Target, the putative HTH-type transcriptional regulator YybR from Gammaproteobacteria: MSEKRFFPSNDDCPVRDVLTGLTSKWPMLILFALMDGEERFSGLQRRIEKISKRMLTVSLRDLERDGYITRTVYPEVPPRVEYALTEMGKEVVTPLVKLIRWAESRHDDIRDARGRYDEAKAK

Starting design, a 92-residue minibinder: HLSPEEEIERKLQPAKDDFNDFLFYLFEEIDDVIDYQGDNQDDLRKLGKLYKKTFKIMVKRIAKILGGEGKKDEAIKLLKKMTKDFKSFLKQ

The predicted pose of the binder on its target:
């Protein structure tokens, strides 16, 4: 029994919408940092090398809006805020890790192909 | 082991984390209030009071870490700088 090969739509595709939001550098790293459990803003900033406060703020907002993380506010003074993966967020981490591992393993091959193409075009 | 300066910074870091996380919370709440269409004056006033209350608590906490009551001005400068830096990172 053969399965149909996946072929995504190329017009305002829901797949493209989802992947565009997830394949940016900072959203992925935030999701990975939350795999070990809840984290505070300051904890995420320390765990994610070189992320700015602005990029962390924007990325957390986007991930919450899309339903990948939850934000919990504990009524203290000052209020304590923690972020955690939703079930959907936990589900998406596995395929993202696989894609990243592939990208890391093939990056030199891609660079080499690009260089060969550019040399051929320059003639 | 840690120098006296490094030990003070180790003790400061949890307080700085707490205040940094509070600033993030506060500015997210301010953004939500500003986006609300209607009279938001009371809500903004409440957030301002929360900042002032938290600031006073954190001044005392940081001053103790730095060496006591004689360090209040230093604590105030640190917290004001953290607030200013956070605001500059959010404005684009």

The site on the target combined basic residues (R40, R46, K53, R61), a largely hydrophobic surface spanning helix and strands (F41, V73, V81, Y83), and a loop carrying V77, P78 and P79. The starting binder's first helix supplied most of the interface, its second helix met the loop, and its third lay against target F41, K53 and T57.

Nothing was measured in the lab: all structures and outcomes were computed. Each design was made from, and compared with, the best one so far, called the parent.

## Design 1: D21E

D21E scored far below the parent. Binder D21 had formed a salt bridge with target R40 and hydrogen bonds to the side chain and backbone of target S42. With glutamate, the binder could not be placed reliably. The charge was unchanged, so the extra methylene probably disrupted a close-fitting geometry.

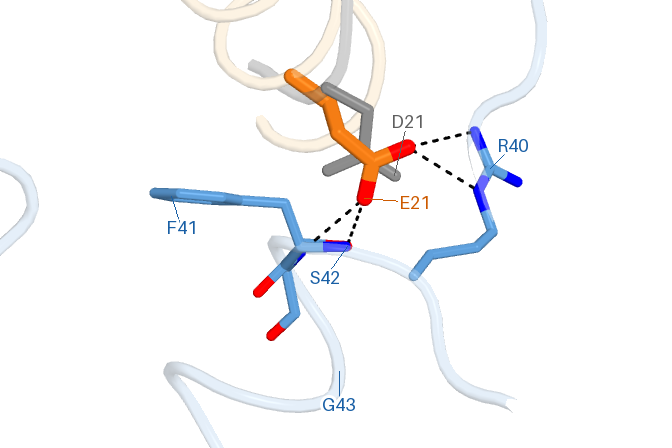
D21E beside target R40, F41 and S42, with the old side chain gray, the new one orange and target residues blue. In every panel, a dashed line is a polar contact in that particular model; only those that persist from model to model count as bonds in the text.

## Design 2: D17Q/Q92F

D17Q/Q92F was predicted to weaken binding. Binder D17 had paired with target R46 and rested against S42, while binder Q92 only grazed target R54. The variant's binding position was uncertain. Losing the charge at 17 was a plausible cause, although the swaps were not separated.

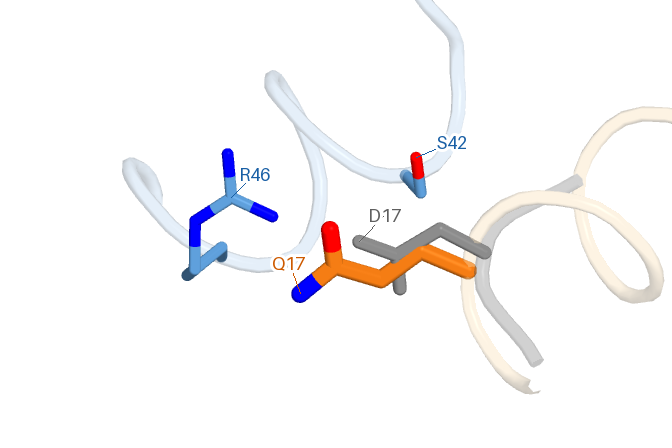
D17Q with target S42 and R46.

## Design 3: Y25D

With Y25D, the modelled interaction got much weaker. The tyrosine had covered target V73, P79 and V81, and no dependable complex emerged without it. A short, charged side chain presumably suited this nonpolar patch poorly.

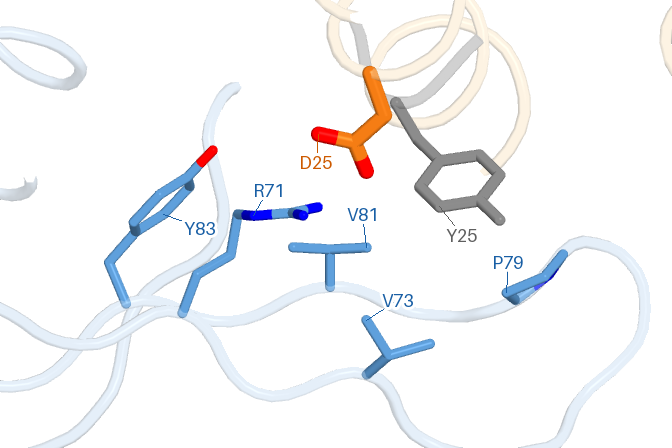
Y25D near target V73, P79 and V81.

## Design 4: Y25F

Y25F scored about level with the parent and was not kept. Phenylalanine lay against the same target residues, V73, P79 and V81, suggesting that the ring mattered and the hydroxyl added little.

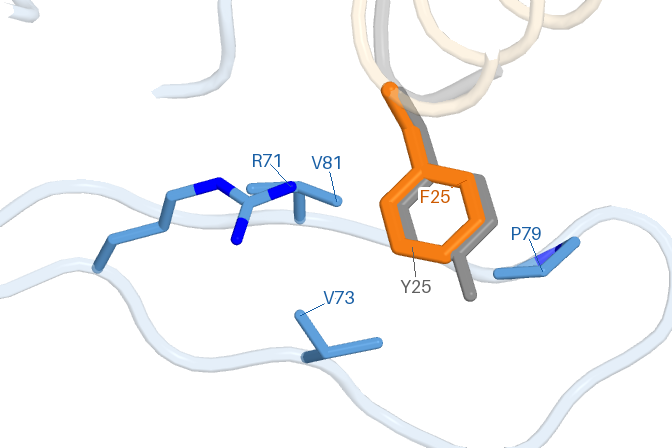
Y25F alongside target R71, V73, P79 and V81.

## Design 5: L90E

L90E left predicted binding essentially unchanged, and the parent stayed. The leucine, in the third helix, had leaned on target T57, whereas glutamate found no lasting partner. That contact appeared dispensable.

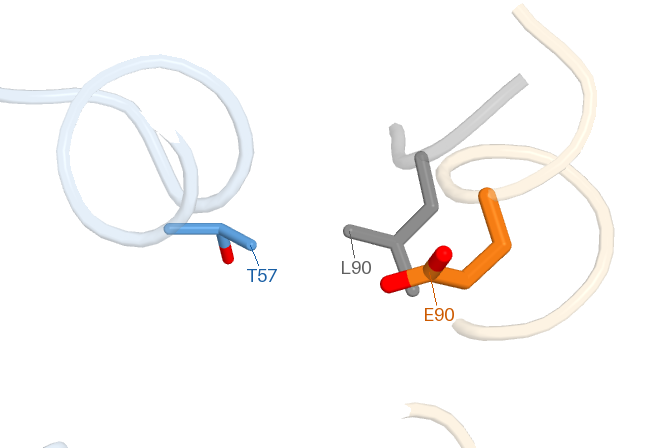
L90E next to target T57.

## Design 6: D21F

The D21F design was predicted to bind far more weakly. It had no well-defined position on the target. Phenylalanine could offer neither aspartate's charge to target R40 nor its hydrogen bonds to S42, and its bulk may have added crowding.

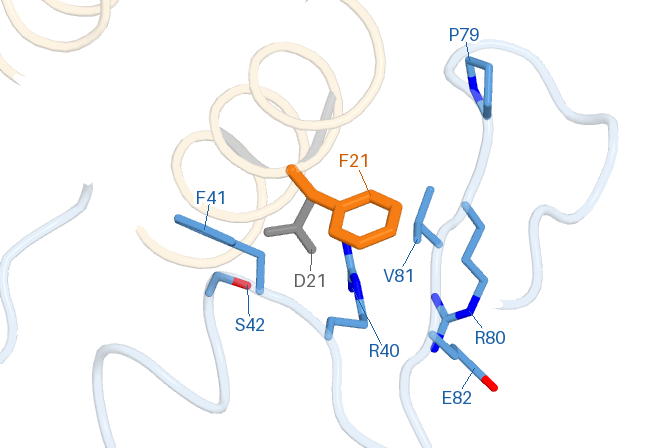
D21F laid onto the parent's pose, near target R40, F41, S42 and V81.

## Design 7: F24V

F24V was predicted to strengthen binding, and this design became the parent. In the first helix, F24 had contacted target F41, T57 and Y83. Valine kept only F41, while binder E28 gained a salt bridge to target R71. The smaller side chain may have let the helix settle more favorably, despite touching less of the target itself.

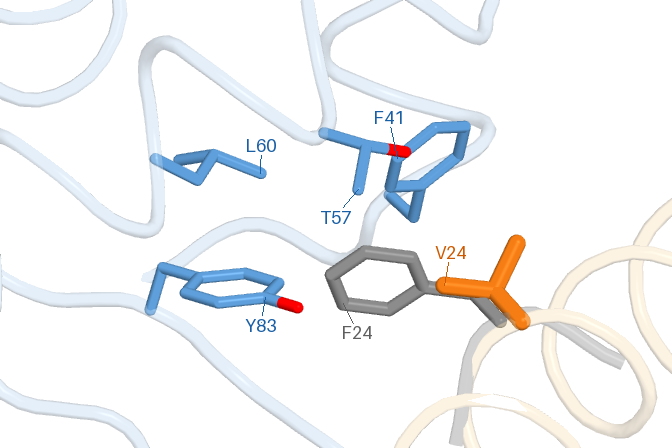
F24V among target F41, T57, L60 and Y83.

## Design 8: E29V

E29V scored below the new parent. Binder E29 had formed a salt bridge with R71 on a target strand, and valine made no persistent contact. The lost charge pairing was the likely cost.

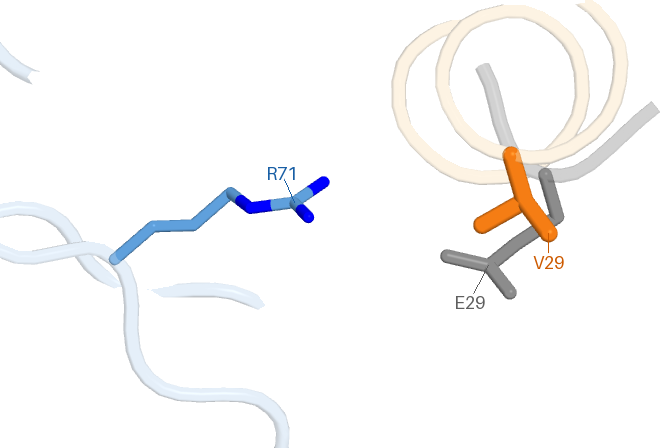
E29V and target R71.

## Design 9: N20Q

N20Q made little difference to predicted binding and was set aside. Binder N20 had only skimmed target F41, Q45 and K53. The longer glutamine settled against target K53, with no evident benefit.

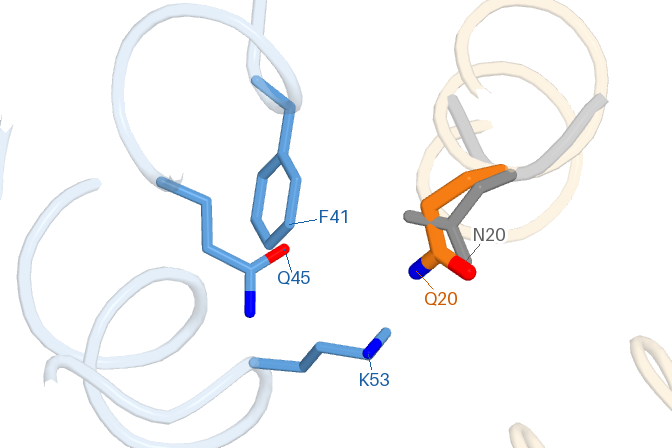
N20Q near target F41, Q45 and K53.

## Design 10: A15L/N20F

The modelled interaction got weaker with A15L/N20F. Binder position 15 had no stable target contact before or after, while F20 pressed against target F41 and K53. Elsewhere, binder R61 gained a hydrogen bond to the backbone of target V77, but binder D21, L50 and K53 lost their packing against target S42, P79 and V77, respectively. The added bulk may have shifted the binder, though either swap could have been responsible.

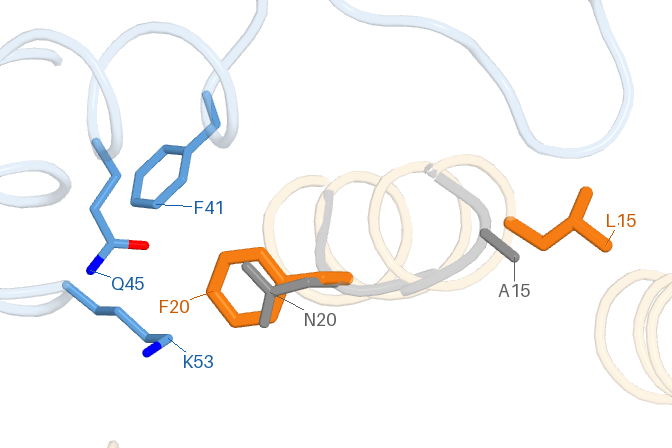
A15L/N20F, shown with target F41, Q45 and K53.

## Design 11: F89D

F89D was predicted to boost binding and was carried forward with F24V. In the third helix, F89 had rested on target K53, with a backbone hydrogen bond to target R54. Aspartate traded these for a salt bridge to that lysine, suggesting that this basic patch preferred an opposite charge to an aromatic ring.

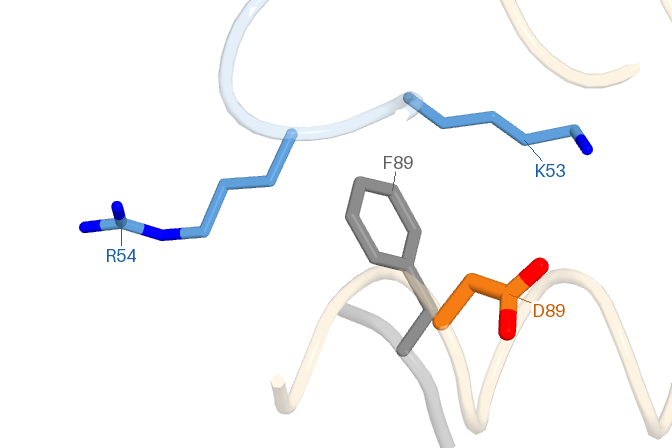
F89D beside target K53 and R54.

## Design 12: D17T/Q92E

D17T/Q92E scored below the parent. Threonine lost the salt bridge to target R46 and only brushed R40, S42 and R46, while binder position 92 remained at the fringe of target R54. A salt bridge gained between binder E29 and target R71 did not make up the difference. Suspicion again fell on the loss of D17, but position 92 had also changed both times.

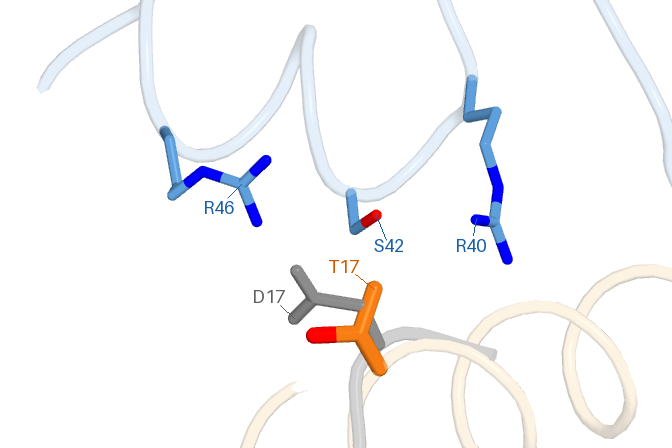
D17T with target R40, S42 and R46.

## Design 13: D21S/T54M

D21S/T54M was predicted to diminish binding sharply. In the parent, binder D21 had engaged target R40 and S42, and binder T54 had touched target P78. The variant gave no trustworthy arrangement to inspect. The earlier swaps at 21 pointed to the missing aspartate, although methionine may have contributed.

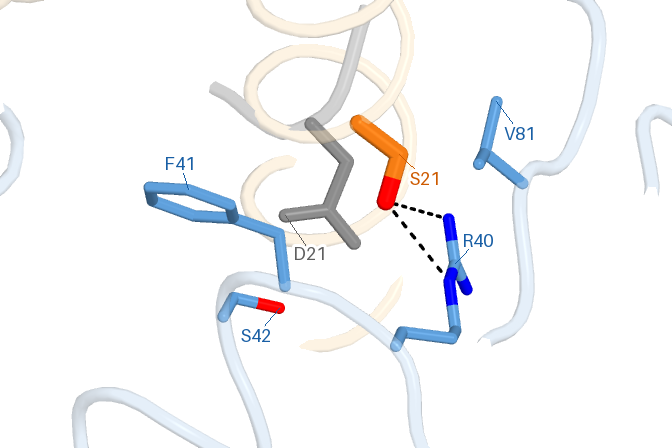
D21S among target R40, F41, S42 and V81.

## Design 14: T54V/I57V

The T54V/I57V design was predicted to bind more tightly and became the parent. Both second-helix positions kept their partners, 54 on target P78 and 57 on target V77, and binder M58 now reached P78 too. Replacing a hydroxyl with a methyl and trimming the isoleucine plausibly improved the fit to this nonpolar loop, but neither swap was tested alone.

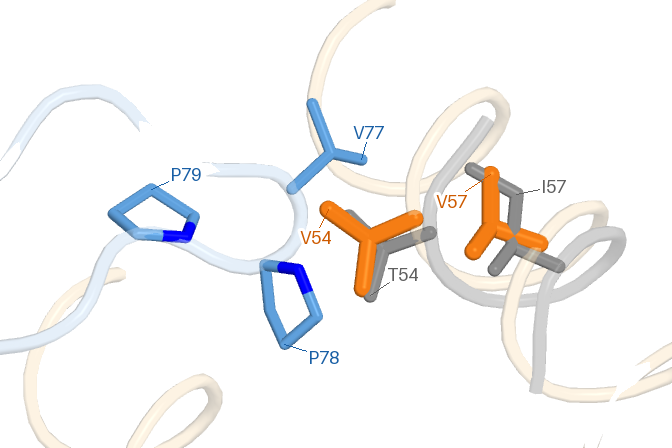
T54V/I57V against target V77, P78 and P79.

## Design 15: Q13E/V24W

Q13E/V24W was predicted to weaken binding. Binder E13 turned a glancing contact with target R46 into a salt bridge. W24 kept valine's contact with target F41, added R71 and Y83, and hydrogen-bonded to T57. Around it, binder E28 left target T57 and R71 to pair with R61, while binder Y25 and E29 picked up target R71. These contacts did not readily explain the decline. A penalty for bulk at 24 would agree with F24V, though the effect of Q13E was not isolated.

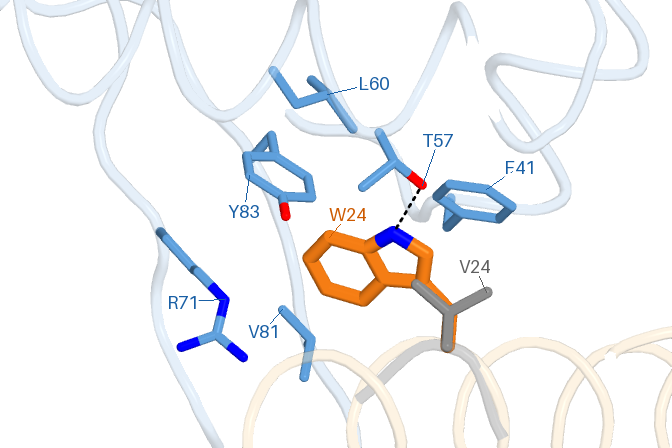
V24W amid target F41, T57, R71 and Y83.

## Design 16: D39G

D39G scored about the same as the parent and was not adopted. Neither residue at this binder loop position held any regular contact with the target.

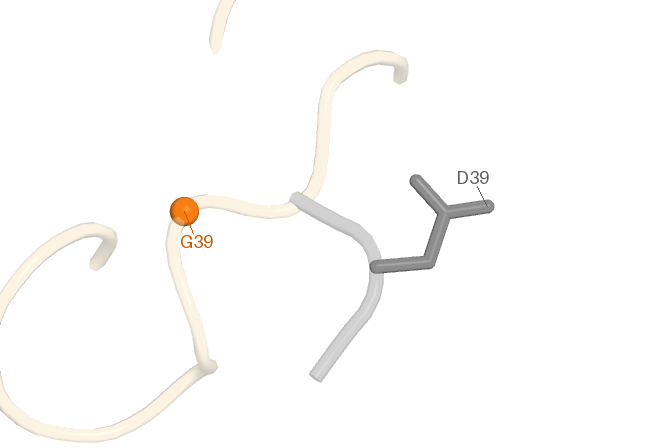
D39G with the parent laid onto the new pose and no target residue close enough to draw.

## Design 17: F86V

With F86V, the modelled interaction got stronger, and the swap was kept. Valine preserved the third-helix contact with target K53. Binder D21 gained packing against target F41, binder Y25 exchanged target P79 for R71, and binder E28 moved its salt bridge from target R71 to R61. The local contact did not explain the gain, but a smaller side chain may have allowed the first helix to reseat.

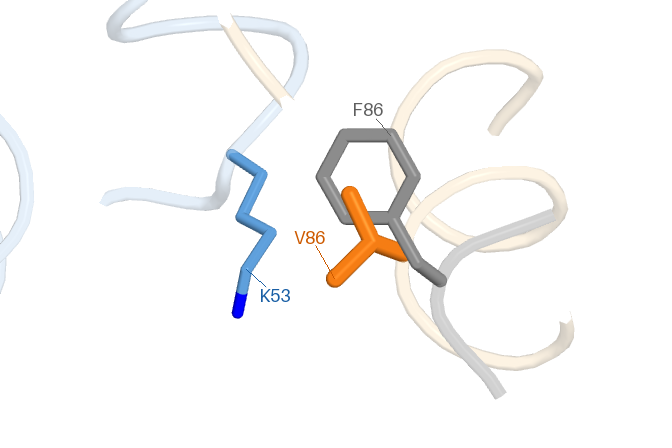
F86V next to target K53.

## The resulting design and the target's preferences

The best design overall was F24V/T54V/I57V/F86V/F89D, which scored far above the start and had a confidently predicted interface.

Its sequence: HLSPEEEIERKLQPAKDDFNDFLVYLFEEIDDVIDYQGDNQDDLRKLGKLYKKVFKVMVKRIAKILGGEGKKDEAIKLLKKMTKDVKSDLKQ

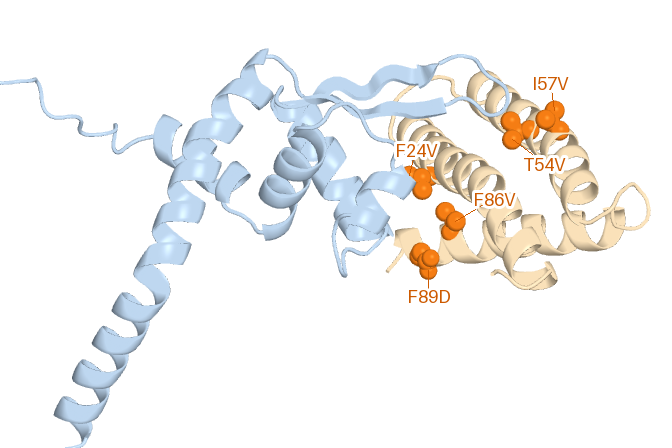
The whole final complex, with the target pale blue, the binder pale orange and side chains that differ from the start as orange spheres.

The predictions favored an acidic first helix facing the target's arginines. Binder position 21 called for aspartate against target R40 and S42, and even glutamate was a poor substitute. Glutamate at 29 was favored opposite target R71, as was aspartate at 17 opposite target R46, the latter on evidence from paired swaps only. Binder D18 also paired with target R40, and binder E28 and D32 with target R61, but these were never varied.

On the nonpolar surfaces, the predictions favored an aromatic ring at binder position 25, either tyrosine or phenylalanine, and a compact valine at 24 against target F41. Valines at binder 54 and 57 together suited the target's V77–P78 loop. Facing target K53, valine at 86 and aspartate at 89 each scored above phenylalanine.

The changes to avoid, by these predictions, were replacing D21, putting a short acid at 25, removing the charge at 29 and probably at 17, and placing large aromatics at 24 or possibly 20. Added contacts alone were an unreliable guide to stronger predicted binding.